Client: This site on the Ig-like domain of mouse immunoglobulin superfamily DCC subclass member 4 mixes exposed backbone, nonpolar side chains and acidic groups. How can one minibinder satisfy them all?

The target sequence is PAISQAPEALSRTRASTARFVCRASGEPRPALHWLHDGIPLRPNGRVKVQGGGGSLVITQIGLQDAGYYQCVAENSAGTACAAAPLA

The starting binder is MLRFELTVRGETFTYTDDDGRAIIRKPDGDLLLIMRARPKSEAEARRQARRYLRRFLAWRARLRQ

A model of the two together, with the target as the first chain:
């Protein structure tokens, strides 16, 4: 699979909102998943995955949300990744 | 600052870090993992990187099932 649209680097202040977008192509159609600083993302009331997996929204940003957000596109043929920081 | 190779589950990866950012790459150079890192030593960096790699590889294998 391939990343056709990678997430963009963001800088946000405390309590604001960040949105990362990732799109992938490939056959079979790849599934999208997110990591935060190398750890599989755990959605919650502030951190939501939308758009079939391709949109990541983080509200009420705190210091713990800083770091690298990585989308991983996966299918039976392999894996592709792209990442961007939230500062 | 730090650069070294790691072998996990029979595969060899490259770790580099600079200015609080750590990157692990596949043998072909493609991005595998990126994270914030502030290791105090190479030994600490190796331990952290192995932990992340094992978790990532296990997670990815589960997705392929």
């Amino acid at each position: 699979p391939a990343i056709s649209q990678a997430p963009e680097a963001l800088s946000r202040t405390r309590a604001s909102t960040a949105r990362f977008v990732c799109r992938a192509s490939g056959e079979p159609r790849p599934a999208l998943h997110w990591l935060h600083d190398g750890i599989p993302l755990r959605p919650n009331g502030r951190v939501k995955v939308q758009g079939g997996g391709g949109s990541l929204v983080i509200t009420q940003i705190g210091l713990q949300d800083a770091g690298y957000y990585q989308c991983v596109a996966e299918n039976s043929a392999g894996t592709a990744c792209a990442a961007a920081p939230l500062a | 600052m730090l650069r070294f190779e790691l072998t996990v589950r029979g595969e060899t990866f490259t770790y580099t870090d600079d200015d609080g950012r750590a990157i692990i790459r596949k043998p072909d150079g493609d991005l595998l993992l990126i994270m914030r890192a502030r290791p105090k030593s190479e030994a600490e960096a190796r331990r952290q990187a192995r932990r992340y790699l094992r978790r990532f590889l296990a997670w990815r294998a589960r997705l392929r099932q």

Consultant: It lays a strand and a helix against the site. Every structure and binding effect here is computed, not measured.

Client: What does R21->F/R36->Y do in the binder?

Consultant: R21 rests on target Y68. R36 salt-bridges to target D37, hydrogen-bonds to the A66 backbone, and touches G67 and Y68. The pair is predicted to impair binding severely. No reliable pose emerges, perhaps because tyrosine cannot supply the charge.

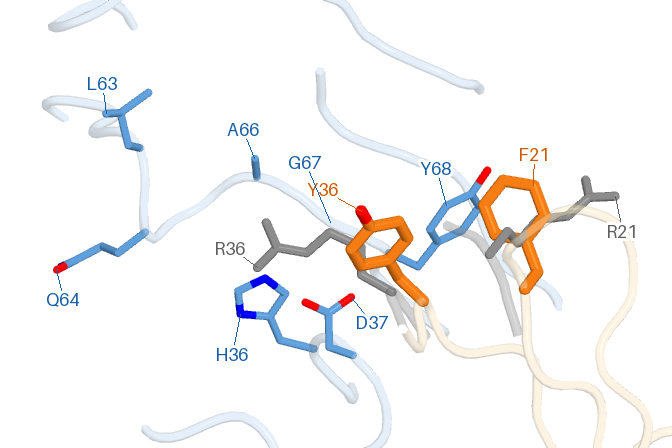
R21->F/R36->Y near target D37 and Y68, with old side chains gray, new ones orange and target residues blue. Throughout, dashed lines are the polar contacts of just the one model drawn; a bond that most other predictions lack is treated as absent in the text.

Client: And L33->H/R55->I?

Consultant: L33 grazes target L35, G38 and Q70, while R55 lies against target P40. The candidate is far inferior by the score. With its placement uncertain, neither replacement can be singled out.

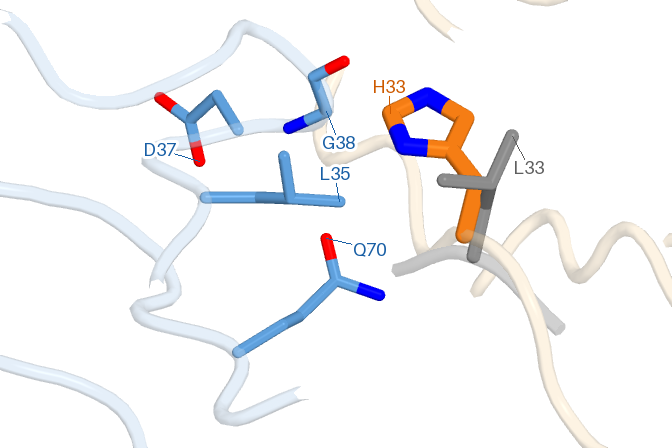
L33->H near target L35, G38 and Q70.

Client: What about R36->Q/F56->E?

Consultant: R36 pairs with target D37, and F56 covers target L35. This comes out far behind in the prediction, without a dependable pose. Losing a salt bridge and putting charge beside a leucine could both hurt.

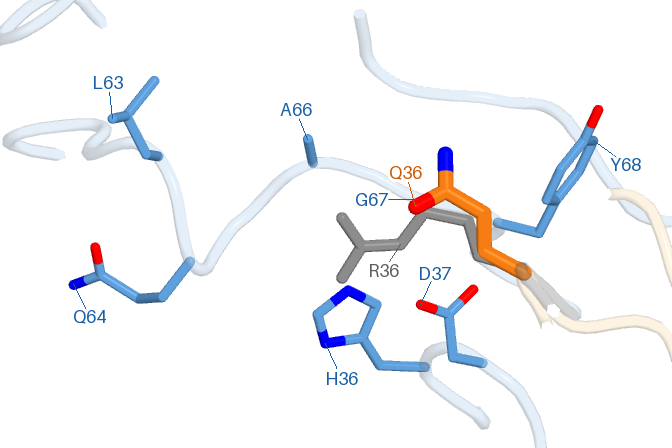
R36->Q near target D37, A66 and Y68.

Client: How does R36->V/L63->M fare?

Consultant: Besides R36's hold on target D37, this alters binder L63, which meets target H33. Binding is much less likely, by the model. The complex is unresolved, plausibly because valine lacks arginine's reach and charge.

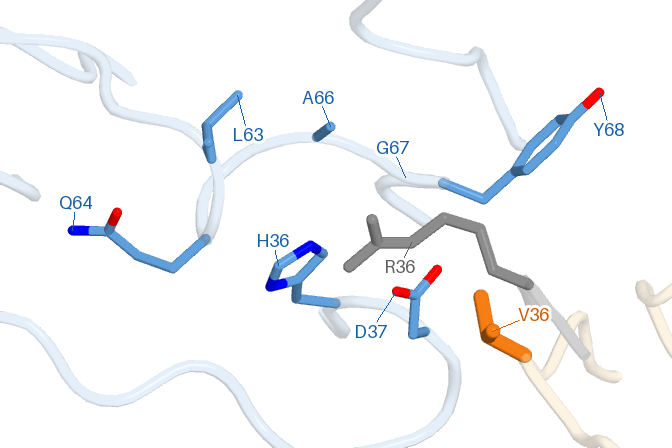
R36->V near target D37, A66 and Y68.

Client: And L33->W/R64->L?

Consultant: L33 skims the target around G38; R64 salt-bridges to target E74 and hydrogen-bonds to T79. The modelled interface deteriorates sharply, leaving no trustworthy arrangement. Added bulk or lost charge might be responsible.

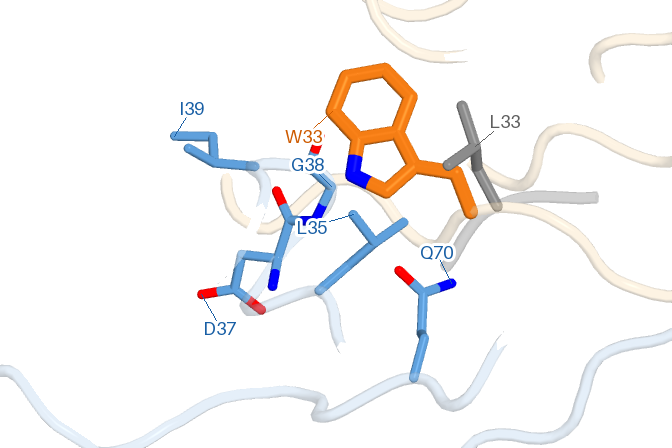
L33->W near target L35, G38 and Q70.

Client: What happens with L63->D/R64->Y?

Consultant: These helix residues meet target H33 and E74, respectively. The candidate is inferior by the score. D63 hardly reaches H33, and Y64 lies against target E74 and N75, bonding to their backbone. That apparently fails to repay the lost packing and salt bridge.

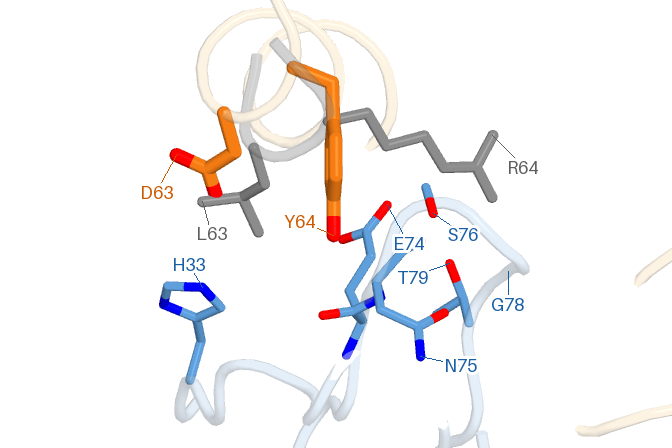
L63->D/R64->Y near target H33, E74 and N75.

Client: And R60->E/R64->E?

Consultant: Both arginines contact target E74 and T79. Reversing their charges is predicted to impair binding greatly. No convincing pose remains, and repulsion from E74 is a likely cause.

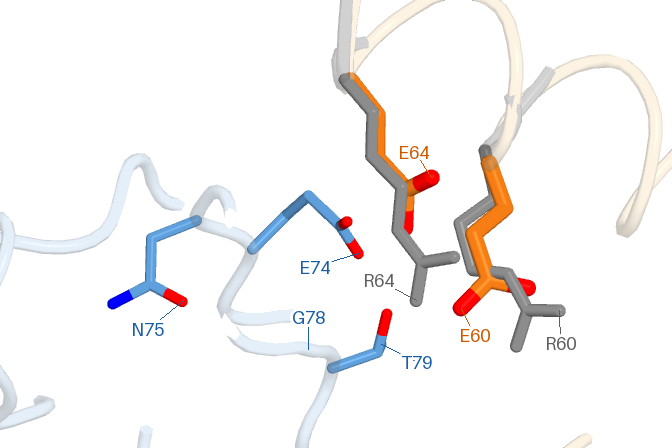
R60->E/R64->E, overlaid on the earlier design's pose, near target E74 and T79.

Client: What about R62->E/L63->I?

Consultant: R62 has no lasting target contact, and L63 touches target H33. The modelled interface improves greatly, making this the current lead. I63 reaches both H33 and E74, and binder L31 gains target A82. Isoleucine's branching may fit better, though E62, still without steady contact, could contribute indirectly.

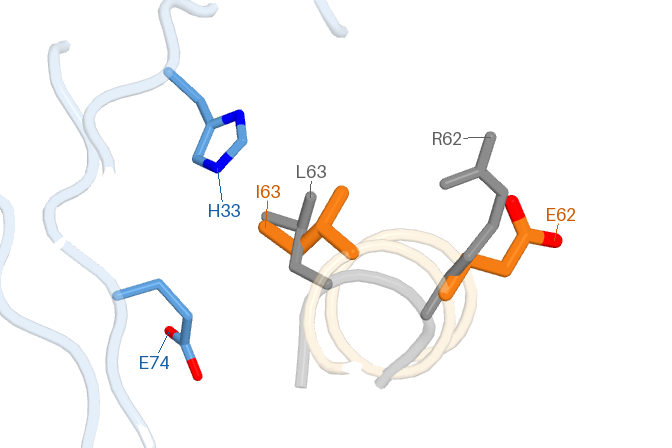
R62->E/L63->I with target H33 and E74.

Client: From there, K26->H/I34->L?

Consultant: K26 hydrogen-bonds to the backbone of target T79. I34 packs against target Y68, and its backbone bonds to G38 and Q70. The candidate falls far behind in the prediction, with no settled pose. Leucine favors strands less than isoleucine, which may matter, as may losing the lysine.

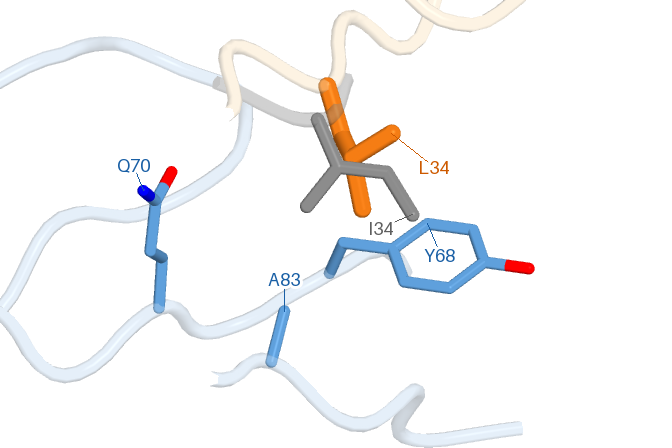
I34->L near target Y68, Q70 and A83.

Client: And R21->Y/R36->K?

Consultant: R21 contacts target Y68, and R36 spans D37, A66, G67 and Y68. Predicted binding is about the same, so the current lead stays. K36 keeps the salt bridge but loses the wider contacts, binder M35 leaves D37, and Y21 adds a hydrogen bond to D37. Retaining the positive charge may be what counts.

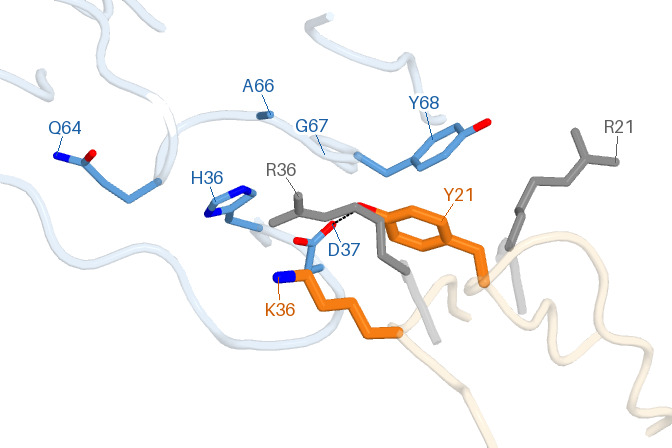
R21->Y/R36->K near target D37 and Y68.

Client: What does L32->A/Q48->L do?

Consultant: L32 bonds to target Q70 through its backbone; Q48 makes no persistent target contact. This is superior by the score and becomes the current lead, retaining E62 and I63. A32 keeps the bond, and L48 stays off the interface. Binder L31 gains target Q70 and R55 gains P40, while K26 loses T79, L31 loses A82 and R60 loses E74. These shifts don't clearly explain the gain.

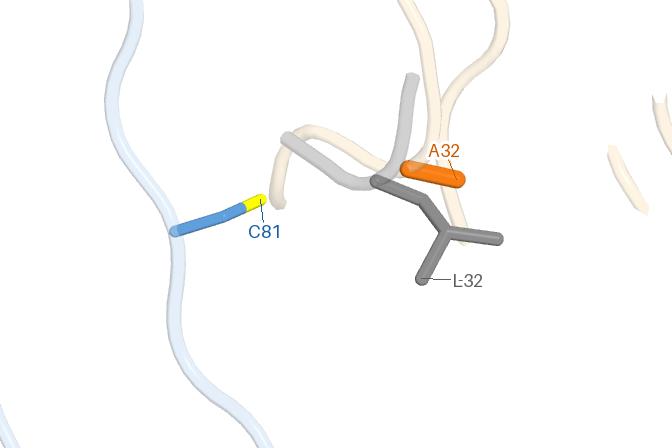
L32->A near target C81.

Client: And I34->E/W59->R?

Consultant: I34 sits on target Y68, while W59 covers target H33, L35, P40 and V72. The candidate is less likely to bind, by the model. E34 packs on Y68 and A83 but loses the G38 backbone bond, and R59 keeps only H33. Weaker strand pairing and lost aromatic coverage probably both cost something.

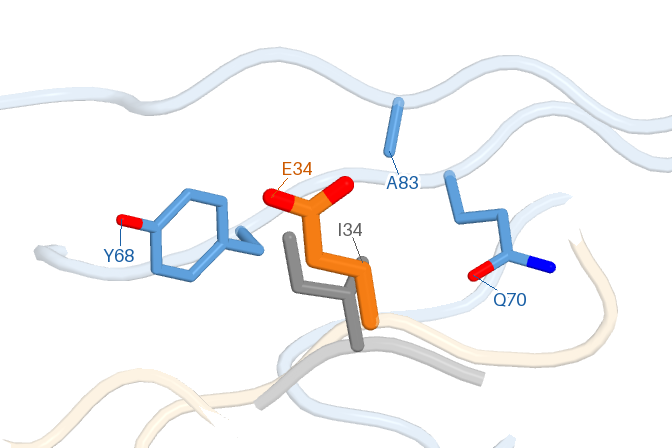
I34->E near target Y68, Q70 and A83.

Client: How about L31->F/L33->F?

Consultant: L31 touches target Q70 and C81, and L33 touches G38. The result is far inferior by the score. F31 adds target A82 and A83, and F33 keeps G38, so the contacts don't explain the drop. The rings may strain the fit.

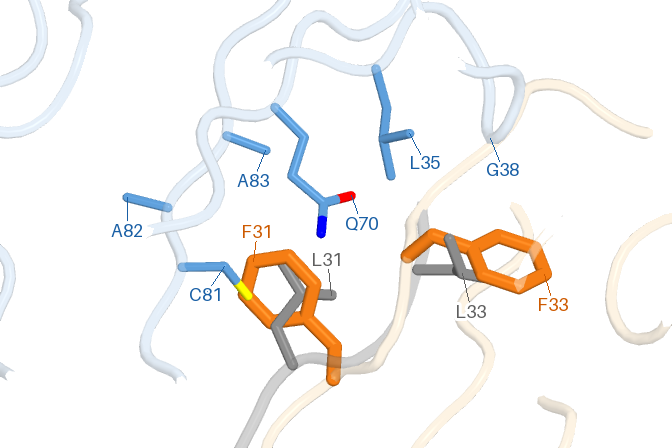
L31->F/L33->F near target G38, Q70, C81 and A83.

Client: And R21->P/Y52->H?

Consultant: R21 meets target Y68; Y52 rests on target G38 and I39. The modelled interface deteriorates badly. P21 still touches Y68, but H52 loses I39, and binder L31 loses Q70. Proline, lacking a backbone NH, may also disturb its strand.

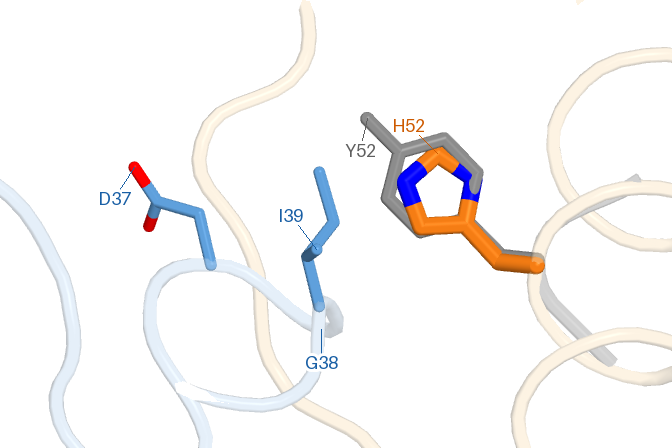
Y52->H near target G38 and I39.

Client: What about R21->Y/R64->L?

Consultant: R21 lies on target Y68, and R64 holds target E74 and T79. This comes out behind in the prediction. Y21 touches D37 and Y68, while L64 touches E74 and N75 without a salt bridge. That loss is a plausible cause, although binder M35 and R36 also shed contacts around target D37.

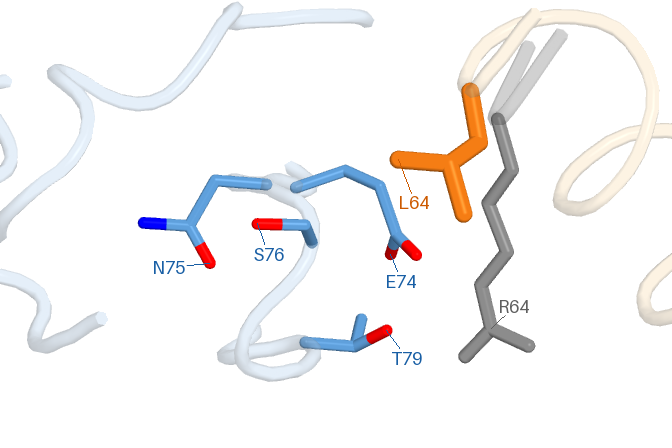
R64->L near target E74, N75 and T79.

Client: And L33->W/I34->N?

Consultant: L33 meets target G38, and I34 contacts G38, Y68 and Q70. By the model, binding becomes far less likely, and no firm pose appears. Tryptophan may crowd the strand, while asparagine offers Y68 little nonpolar surface.

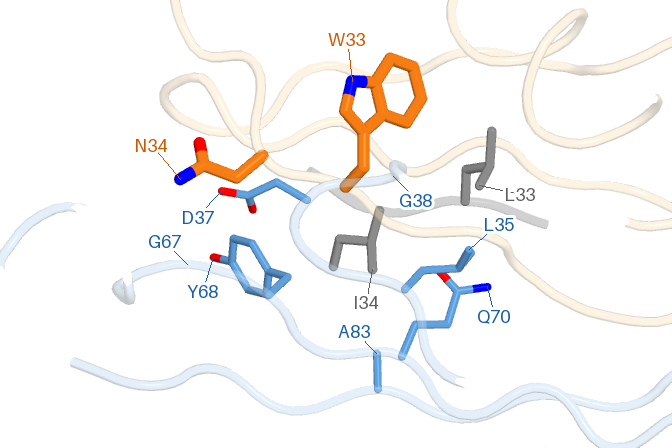
L33->W/I34->N, overlaid on the earlier design's pose, near target G38, Y68 and Q70.

Client: What happens with F56->Y/R60->F?

Consultant: F56 covers target L35, and R60 now only brushes target E74 and T79. The prediction is essentially level, and the current lead stands. Y56 scarcely reaches L35, F60 settles on T79, and binder R64 trades its T79 bond for the N75 backbone. Gains and losses may cancel.

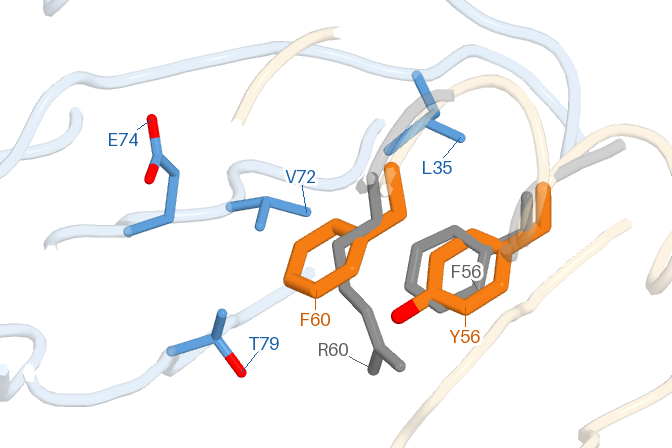
F56->Y/R60->F near target L35 and T79.

Client: And L31->M/I63->R?

Consultant: L31 contacts target Q70 and C81; I63 contacts target H33 and E74. The pair is predicted to impair binding. M31 exchanges Q70 for A82, and R63 hydrogen-bonds to H33 and salt-bridges to E74. However, binder W59 loses V72 and R64 loses its T79 bond, so the new pairing may come at the neighbors' expense.

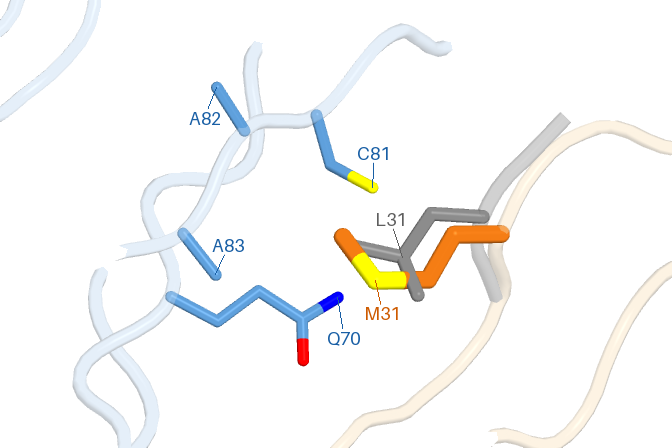
L31->M near target Q70, C81 and A82.

Client: Which design is best overall?

Consultant: The one carrying L32->A/Q48->L/R62->E/L63->I. It comes out far ahead of the start in the prediction, with a confidently modelled interface.

Its sequence is MLRFELTVRGETFTYTDDDGRAIIRKPDGDLALIMRARPKSEAEARRLARRYLRRFLAWRAEIRQ

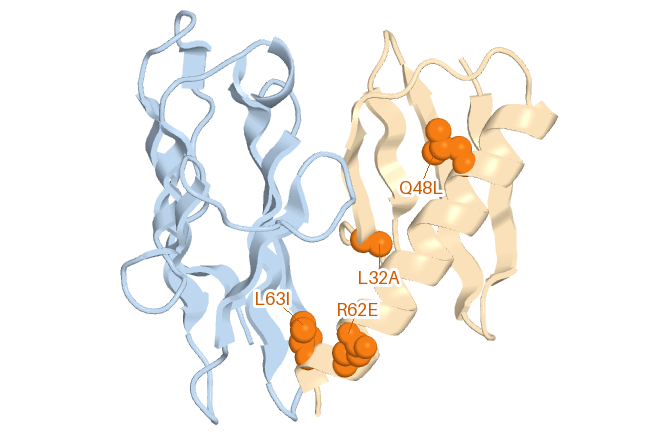
The final complex, with the target pale blue, the binder pale orange and side chains that differ from the start as orange spheres.

Client: So what does this target want?

Consultant: The predictions favor a binder strand whose backbone, at positions 32 and 34, bonds to target Q70 and G38. Around it they favor moderately sized nonpolar side chains: L31 on target C81, L33 on G38 and I34 on Y68. Positive charges belong at binder position 36, facing target D37, and position 64, facing E74. On the helix, they favor aromatic Y52, F56 and W59 over target I39, L35, P40 and V72, with I63 beside H33.

They argue against removing those charges, placing acids near target E74, putting large rings at binder 31 and 33, proline at 21, or charged residues at 34, 56 and 59. Because the replacements come in pairs, each single-position preference remains an inference.